# Edits to a minibinder against a bacterial DUF4440 domain-containing protein

Target, a bacterial DUF4440 domain-containing protein: MSKQQQDFKTFMKERQQVAAAYVSGDSGPLGRVVAQESPATFMSPGGGVVKGTKEVWSRYQQDAGRFEPGSTTELEVLDMAAGDTVAYWTGIQKAQARMKGEPEPVANKLRVTEVFRREGDSWKLVHRHADPLTEPKH

Starting binder: QRRLTVKERAIAEMRRLFNKYAPLMTEEEKASLNQFRFAMQFAKGPNIYAVFDRFMAYLASVLARAARDA

Computed backbone of the complex, before any changes:
């Protein structure tokens, strides 16, 4: 396993902690992970696309405001790879989400792919695609 | 007293319908309808209507299946 692959594997432990804070409404840890220099994109579970480093960060902060404390989440990595300057993971993000305006937690599963670029000694999030996992009903 | 936004009204209506018809749903149907409820929390602009329409279409198919099973 290359040094970059081991570094990214270790970083994914941090990514899980960042996700746990985020689904409880705390985007602070994510603010240290989002790209500062690189362009960013975000494809939201509600649909649409956000493009731009500042615009994507602003949207993550807005979306964090929809969660309430007491939510839980787990990142199930199906595949991941890292080179010198770019890394990705793809998988399923499961959550028991306490949402604003909902009296009961909402269980959900998202299909997620995230791409990271190296900025200095850190992996920075440049792309997140999150899509609800649904079963066809037709 | 405050007027609800379109999204807030959609969230409330989806919750009302989910609770009303939950006794007719399978666990798989509940999980799928809950995915649309989750997606609505993050929908913006025209996507609010698109997500609501998907929820309603799915619910309609659940009710048709339940009526056939009755």
């Amino acid at each position: 396993m290359s040094k970059q692959q081991q570094d990214f594997k270790t970083f994914m432990k941090e990514r899980q902690q960042v996700a746990a804070a985020y689904v409880s409404g705390d985007s602070g840890p994510l603010g240290r992970v989002v790209a500062q220099e690189s362009p960013a994109t975000f494809m939201s579970p509600g649909g649409g696309v956000v493009k731009g480093t500042k615009e994507v960060w602003s949207r993550y902060q807005q979306d964090a405001g929809r969660f309430e404390p007491g939510s839980t989440t787990e990142l199930e990595v199906l595949d991941m790879a890292a080179g010198d300057t770019v890394a990705y993971w793809t998988g399923i993000q499961k959550a028991q989400a306490r949402m604003k305006g909902e009296p009961e937690p909402v269980a959900n599963k998202l299909r997620v792919t995230e791409v990271f670029r190296r900025e200095g000694d850190s992996w920075k999030l440049v792309h997140r695609h999150a899509d609800p996992l649904t079963e066809p009903k037709h | 007293q405050r007027r609800l936004t379109v999204k807030e009204r959609a969230i409330a209506e989806m919750r009302r319908l989910f609770n009303k018809y939950a006794p007719l749903m399978t666990e798989e149907e509940k999980a799928s309808l809950n995915q649309f409820r989750f997606a609505m929390q993050f929908a913006k602009g025209p996507n609010i209507y698109a997500v609501f329409d998907r929820f309603m279409a799915y619910l309609a198919s659940v009710l048709a299946r339940a009526a056939r099973d009755a």

None of these binders was made or assayed; all structures and outcomes were computed.

## 1. p.Ser32Asn

Ser32, in binder helix 2, only grazed target Glu135. Against the target, p.Ser32Asn made for an essentially unchanged binder in the prediction. Asn32 rested on target Thr134 and hydrogen-bonded to the Glu135 backbone, while binder Glu29 stopped packing against target Lys137. The gain and loss may have cancelled. The starting binder remained the reference, the best design so far.

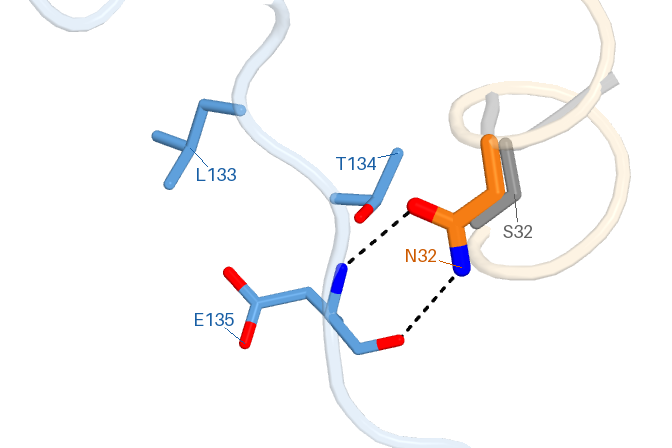
The p.Ser32Asn edit, with the old side chain in gray, the new one in orange and target Leu133, Thr134 and Glu135 in blue. Dashes in these pictures mark polar contacts in a single prediction; the text goes by what most predictions agree on, which may be fewer bonds.

## 2. p.Gln35Tyr

Gln35, in binder helix 2, lay against target Asn108, Leu133 and Thr134 and hydrogen-bonded to the backbones of Lys109 and Leu133. After p.Gln35Tyr, the binder was predicted to bind more loosely. Tyr35 instead bonded to the target's Pro45 backbone and touched Leu110 and Pro132. Other binder residues met target Pro136, and binder Glu29 lost its salt bridge to target Lys137. The bulky ring probably forced the helix to sit differently. The edit was dropped.

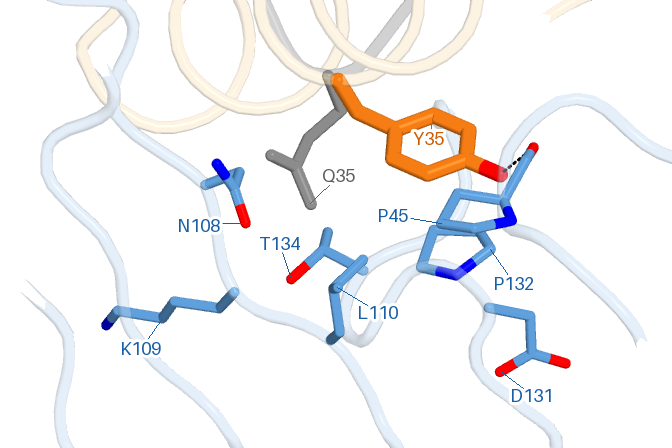
The p.Gln35Tyr edit among target Pro45, Asn108, Lys109, Leu110 and Pro132.

## 3. p.Gln41His

Gln41, late in binder helix 2, touched target Met99 and hydrogen-bonded to Arg66 and the Lys100 backbone. With p.Gln41His, the modelled binder gripped the target better. His41 gave up the backbone bond but kept the other contacts, and both bonded to and leaned on target Glu102. Binder Lys7 also no longer sat near the like-charged target Arg66. Imidazole can donate and accept hydrogen bonds, which may suit a spot between an acid and a base. This mutant became the reference.

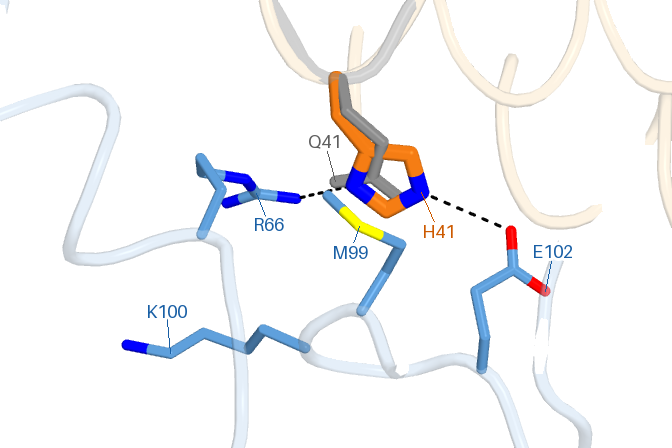
The p.Gln41His edit with target Arg66, Met99, Lys100 and Glu102.

## 4. p.Lys44Gly + p.Arg54Glu

Lys44, in a binder loop, hydrogen-bonded to target Gln62 and lay against Arg59 despite their shared charge. Binder Arg54, in helix 3, just brushed target Thr134. Predicted engagement of the target by this mutant waned. Neither new residue held a stable contact, although binder Glu29 and Arg65 reached target His138. Glycine may have loosened the loop, or the charge reversal at 54 may have been unfavorable; the two effects could not be separated. Neither edit was kept.

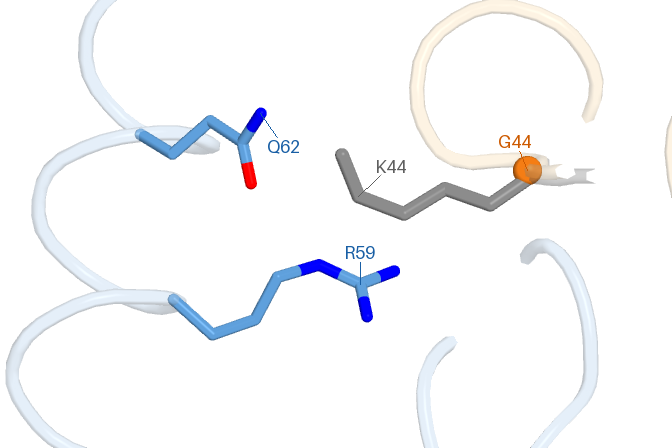
The p.Lys44Gly edit beside target Arg59 and Gln62.

## 5. p.Arg15His + p.Phe42Gln

Arg15, in binder helix 1, formed a salt bridge with target Glu102, bonded to the Gly101 backbone and touched Pro103. Binder Phe42, ending helix 2, nestled among target Pro45, Asp63, Arg66, Phe67 and Met99, its backbone bonded to Arg59. Computed binding strength for this mutant seemed far lower than for the reference. The binder could not be placed reliably, so its new contacts were unknown. Losing the aromatic packing, the salt bridge or both was the likely cause. Both edits were discarded.

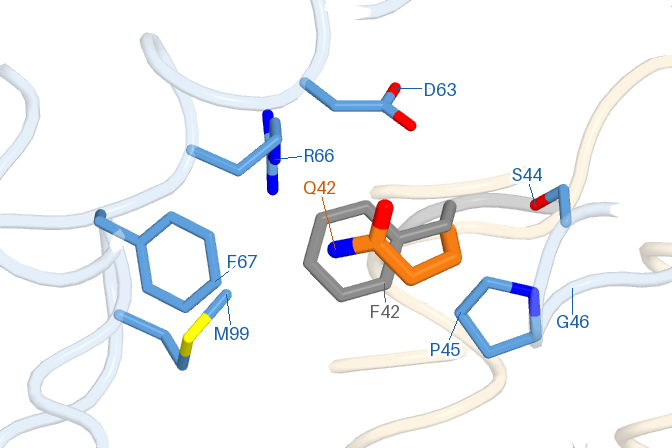
The p.Phe42Gln edit, laid onto the reference pose, among target Pro45, Asp63, Arg66, Phe67 and Met99.

## 6. p.Ala64Arg

Ala64, in binder helix 3, had no lasting contact with the target. In the prediction, p.Ala64Arg made for a binder of about the same strength. Arg64 found no partner either, so the position presumably lay too far from the interface for size or charge to matter. The reference stood.

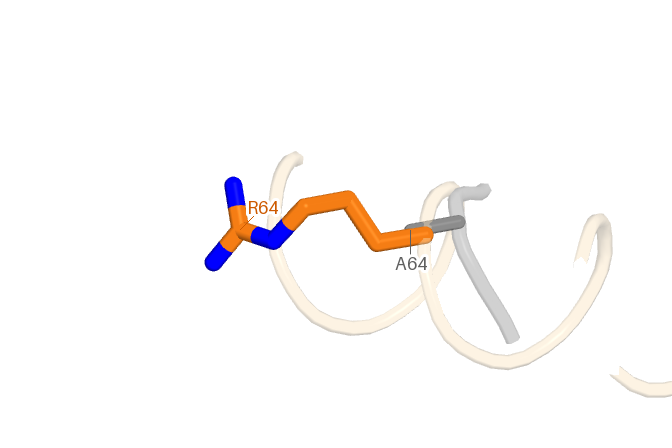
The p.Ala64Arg edit, with no target residue near enough to draw.

## 7. p.Gln35Ser

In the reference, binder Gln35 pressed against target Asn108, Lys109, Leu133 and Thr134, bonding to the Lys109 and Leu133 backbones. After p.Gln35Ser, the binder was expected to bind tighter. Ser35 kept the bond to target Lys109 and touched Pro132. Along the same helix, binder Ser32, Phe36 and Arg37 gained packing against target Thr134, Pro132 and Val106, respectively. A small side chain apparently let helix 2 settle in a way that glutamine and tyrosine did not. The edit was carried forward.

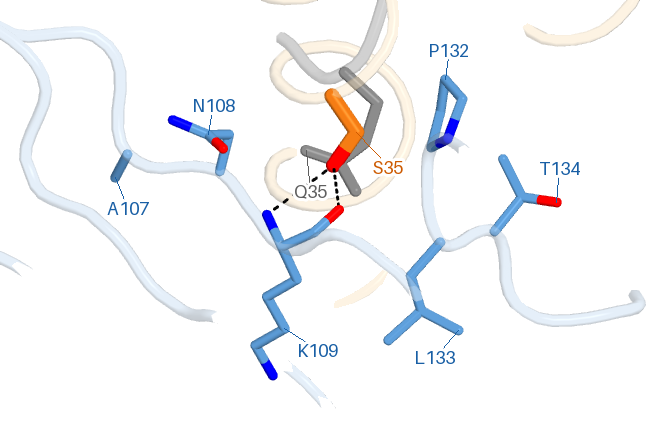
The p.Gln35Ser edit with target Asn108, Lys109, Pro132, Leu133 and Thr134.

## 8. p.Glu28Asp

Glu28, early in binder helix 2, leaned on target Glu135. With p.Glu28Asp, the modelled binder gripped the target about the same. Asp28 still touched Glu135, with the two negative charges close together. Shortening the acid likely changed little because the pairing stayed the same in kind. Glu28 was retained.

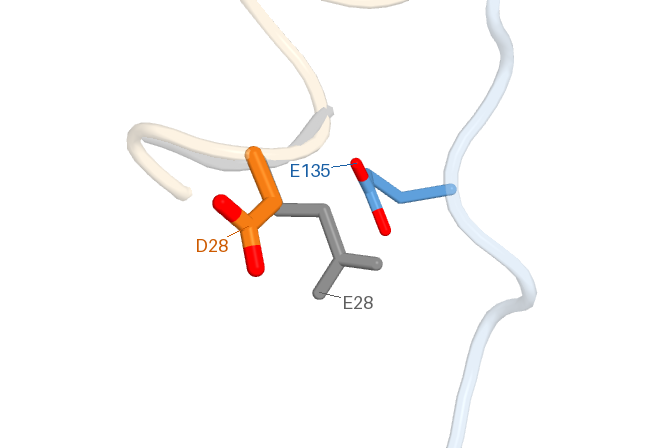
The p.Glu28Asp edit next to target Glu135.

## 9. p.Lys44Glu

Binder Lys44 still lay against the positively charged target Arg59 and bonded to Gln62. Predicted engagement by the p.Lys44Glu mutant persisted essentially unchanged. Glu44 formed a salt bridge with Arg59 and kept the Gln62 bond. The contacts did not explain why better charge matching brought no gain, though salt bridges exposed to water are often worth little. The edit was not adopted.

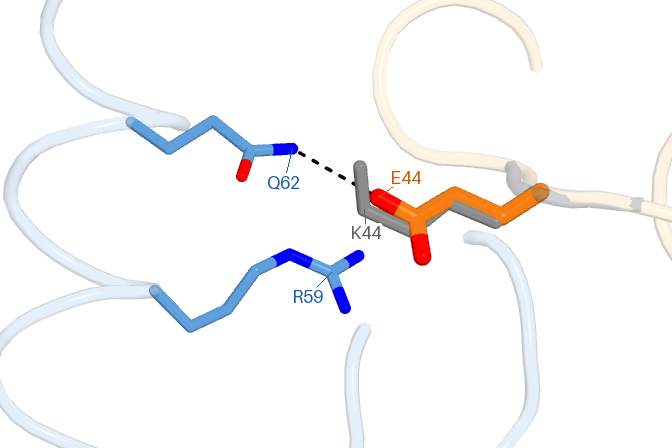
The p.Lys44Glu edit beside target Arg59 and Gln62.

## 10. p.Ala31Ser + p.Phe36Leu

In binder helix 2, Ala31 skimmed target Ala107, and Phe36 rested on target Pro132 and Thr134. Computed binding strength for this mutant seemed higher than for the reference. Ser31 only grazed target Ala107 and Lys109, Leu36 kept the ring's partners, and binder Ala39 newly reached target Pro132. The smaller leucine may have allowed a closer fit, but neither edit was tried alone, so the credit stayed with the pair. Both entered the reference.

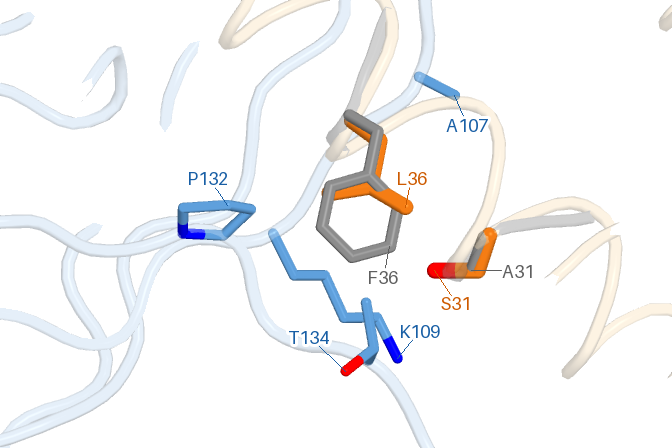
The p.Ala31Ser + p.Phe36Leu edits with target Ala107, Lys109, Pro132 and Thr134.

## 11. p.His41Tyr

Binder His41 hydrogen-bonded to target Arg66 and Glu102 and lay against Met99 and Glu102. Against the target, p.His41Tyr made for a binder predicted to be about as good. Tyr41 kept the Met99 packing and the Glu102 bond, and bonded to Arg66 through its own backbone. Binder Arg15 lost its bond to target Gly101, and binder Lys7 again neared target Arg66. Either polar ring seemed able to serve here. His41 stayed.

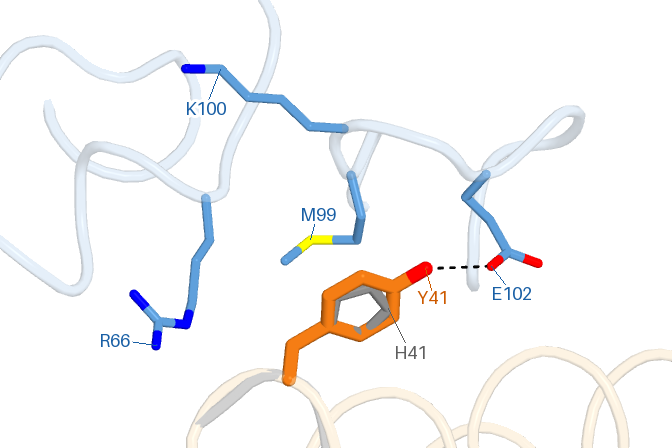
The p.His41Tyr edit with target Arg66, Met99, Lys100 and Glu102.

## 12. p.Phe38Leu

Phe38, in binder helix 2, occupied a largely nonpolar patch of target Phe67, Ala97, Met99, Asn108 and Leu110. After p.Phe38Leu, the binder was expected to bind much as before. Leu38 no longer reached Phe67 or Ala97 but held the rest, and binder Asn34 gained a bond to the target's Ala107 backbone. Leucine probably preserved enough hydrophobic contact to stand in for the ring. The reference kept Phe38.

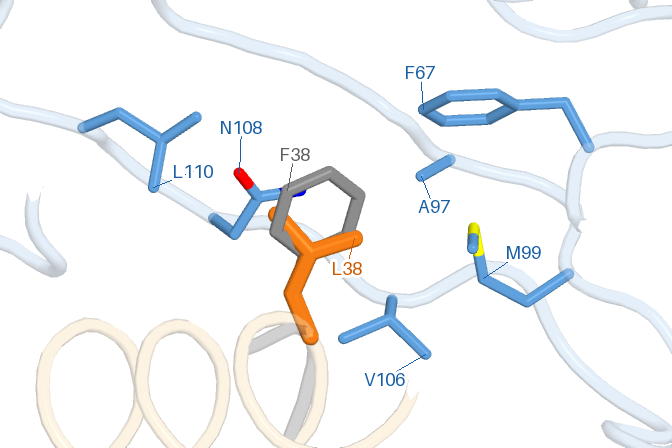
The p.Phe38Leu edit among target Phe67, Ala97, Met99, Asn108 and Leu110.

## 13. p.Asn34Ile

Asn34, in binder helix 2, touched target Val106. With p.Asn34Ile, the binder's modelled grip was about the same. Ile34 covered target Val106 and Ala107, and several other binder residues gained contacts. However, binder Arg15 lost its bond to target Gly101, and binder Glu28 and Tyr58 came off target Glu135 and Lys137, respectively. Contact appeared to have been redistributed with no net benefit. The edit was set aside.

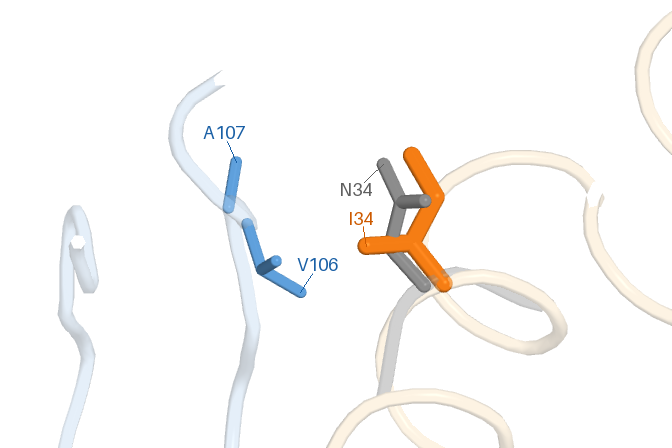
The p.Asn34Ile edit beside target Val106 and Ala107.

## 14. p.Tyr58Thr

Tyr58, in binder helix 3, lay against target Thr134 and Lys137 and bonded to the Glu135 backbone. Predicted engagement by the p.Tyr58Thr mutant held about steady. Thr58 made no persistent contact with the target, which suggested that the tyrosine's hold on this terminal stretch had contributed little. The reference was unchanged.

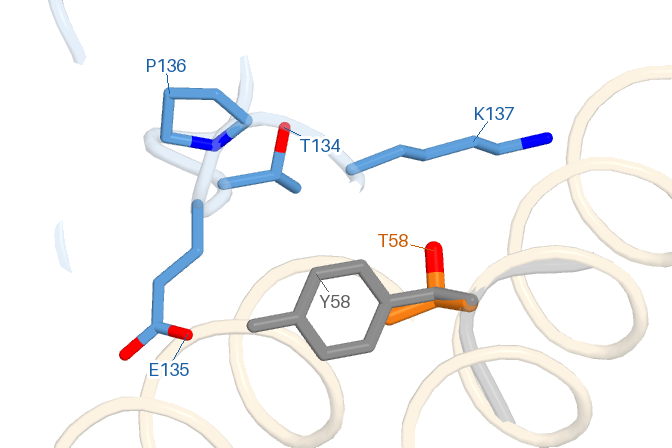
The p.Tyr58Thr edit with target Thr134, Glu135, Pro136 and Lys137.

## 15. p.Ser35Gln + p.Lys44Glu

Binder Ser35 bonded to the target's Lys109 backbone and touched Pro132, while binder Lys44 met target Arg59 and Gln62. Computed binding strength for this mutant fell far below that of the reference. Gln35 kept serine's partners and added target Asn108 and Thr134, and Glu44 bonded only to Gln62. Binder Leu36 and Ala39 lost target Pro132, and Ala39 also lost Pro45. Since p.Lys44Glu alone had been neutral in an earlier reference, the likelier cause was the longer glutamine propping its neighbors off the target. Both edits were rejected.

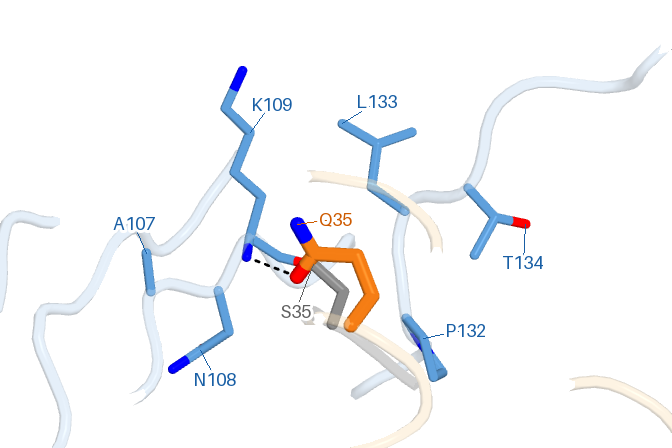
The p.Ser35Gln edit with target Asn108, Lys109, Pro132 and Thr134.

## 16. p.Glu28Gln + p.Phe38Trp

Binder Glu28 touched the like-charged target Glu135, and binder Phe38 sat among target Phe67, Ala97, Met99, Asn108 and Leu110. Together, the edits made for a worse binder in the prediction. Gln28 still touched Glu135. Trp38 kept all of phenylalanine's partners and added target Pro45 and Val106, while binder His41 gained packing against target Arg66. These contacts did not account for the loss. The indole may have been too large, although its effect was not isolated. Neither edit was kept.

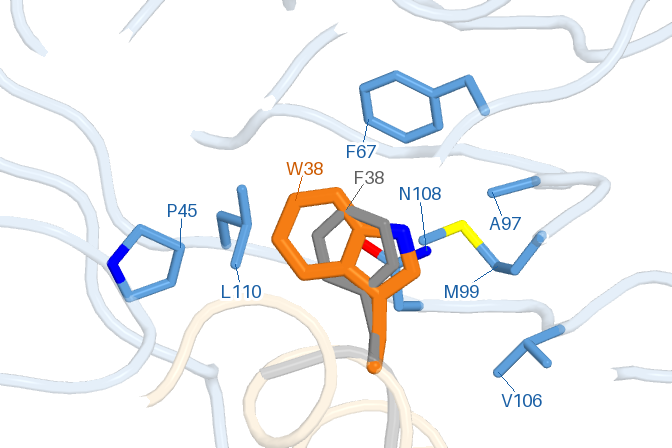
The p.Phe38Trp edit among target Pro45, Phe67, Met99, Val106 and Leu110.

## 17. p.Ala57Asp

Ala57, in binder helix 3, had no regular partner on the target. After p.Ala57Asp, the binder was expected to bind about as before. Asp57 formed a salt bridge with target Lys137, but pairing with a presumably mobile, solvated lysine near the chain's end probably offered little. Ala57 was retained.

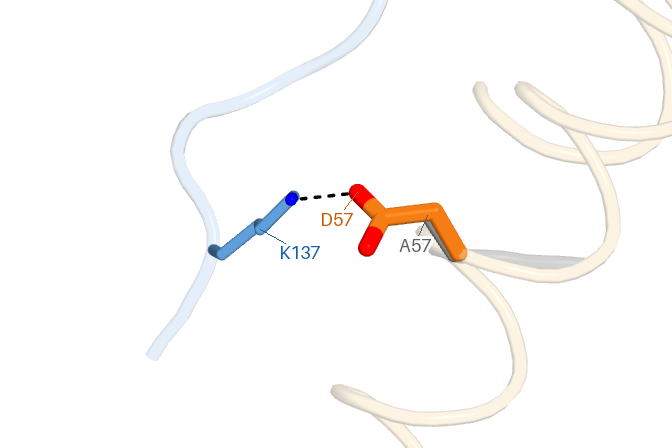
The p.Ala57Asp edit next to target Lys137.

## 18. p.Phe38Lys

Binder Phe38 still covered target Phe67, Ala97, Met99, Asn108 and Leu110. With p.Phe38Lys, the modelled binder gripped the target far worse. No dependable bound arrangement emerged from which to read new contacts. Because leucine had been tolerated, the likely problem was the cost of burying a charge among mostly nonpolar side chains, more than the loss of the ring. The edit was discarded.

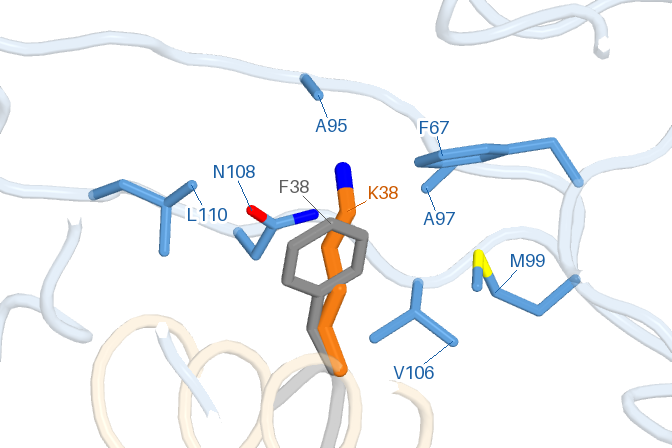
The p.Phe38Lys edit, laid onto the reference pose, among target Phe67, Ala97, Met99 and Leu110.

## 19. p.His41Glu + p.Phe42Asp

Binder His41 linked target Arg66, Met99 and Glu102, and binder Phe42 lay among target Pro45, Asp63, Arg66, Phe67 and Met99. Predicted engagement by this mutant waned sharply. Glu41 scarcely reached Arg66 and Met99. Asp42 bonded to target Ser44 and the Gly46 backbone and formed a salt bridge with Arg59, but sat near the like-charged Asp63. These polar contacts probably could not replace the packing of the two rings, though each edit's share was unknown. The reference stood.

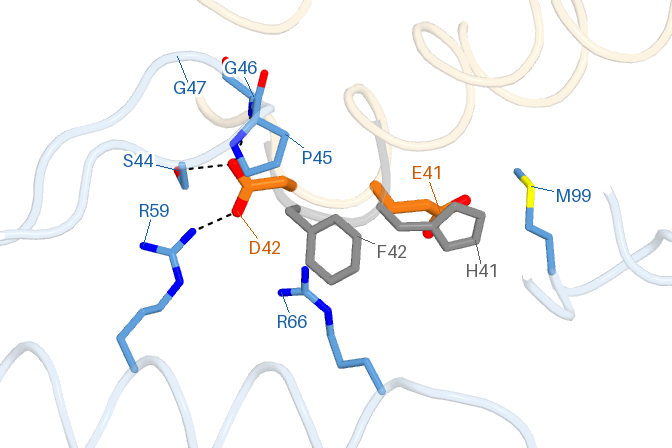
The p.His41Glu + p.Phe42Asp edits with target Ser44, Gly46, Arg59, Arg66 and Met99.

## Final design and what the predictions favored

The best design was mutant 10, which carried p.Ala31Ser + p.Gln35Ser + p.Phe36Leu + p.Gln41His. It was predicted to bind far better than the start, and its interface was modelled with confidence.

Final binder: QRRLTVKERAIAEMRRLFNKYAPLMTEEEKSSLNSLRFAMHFAKGPNIYAVFDRFMAYLASVLARAARDA

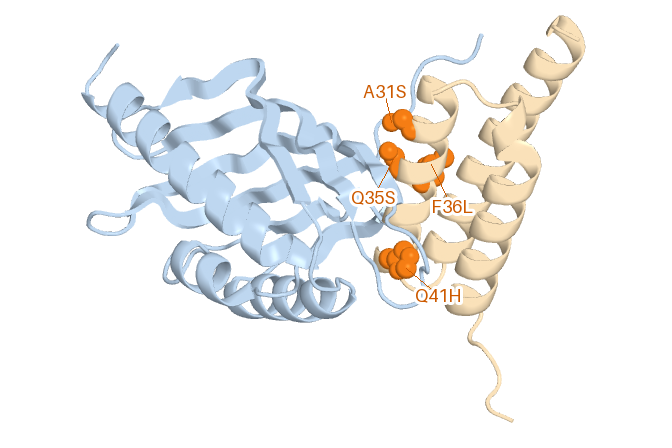
The whole final complex, with the target in pale blue, the binder in pale orange and the side chains that differ from the start as orange spheres.

The predictions favored an interface carried by binder helix 2, with hydrophobic side chains at 38 and 42 on the target surface around Phe67 and Met99. Position 38 accepted phenylalanine or leucine but not lysine, and tryptophan appeared only in a weaker double mutant. Phe42 looked worth preserving, since both mutants that made it polar fared far worse, although each carried a second edit.

Around that core, they favored a small serine at binder position 35, bonded to the target's Lys109 backbone, and a hydrogen-bonding ring, histidine or tyrosine, at 41 between target Arg66 and Glu102. Binder Ser31 and Leu36 helped as a pair. Binder Arg15 and Arg37 formed salt bridges with target Glu102, though neither was varied alone.

The changes to avoid were bulk at binder position 35 and charge in the hydrophobic core. Single edits at 28, 32, 34, 44, 57, 58 and 64 left predicted binding about level, even when they added a salt bridge. A close fit of helix 2 as a whole appeared to matter more than extra contacts from any one side chain.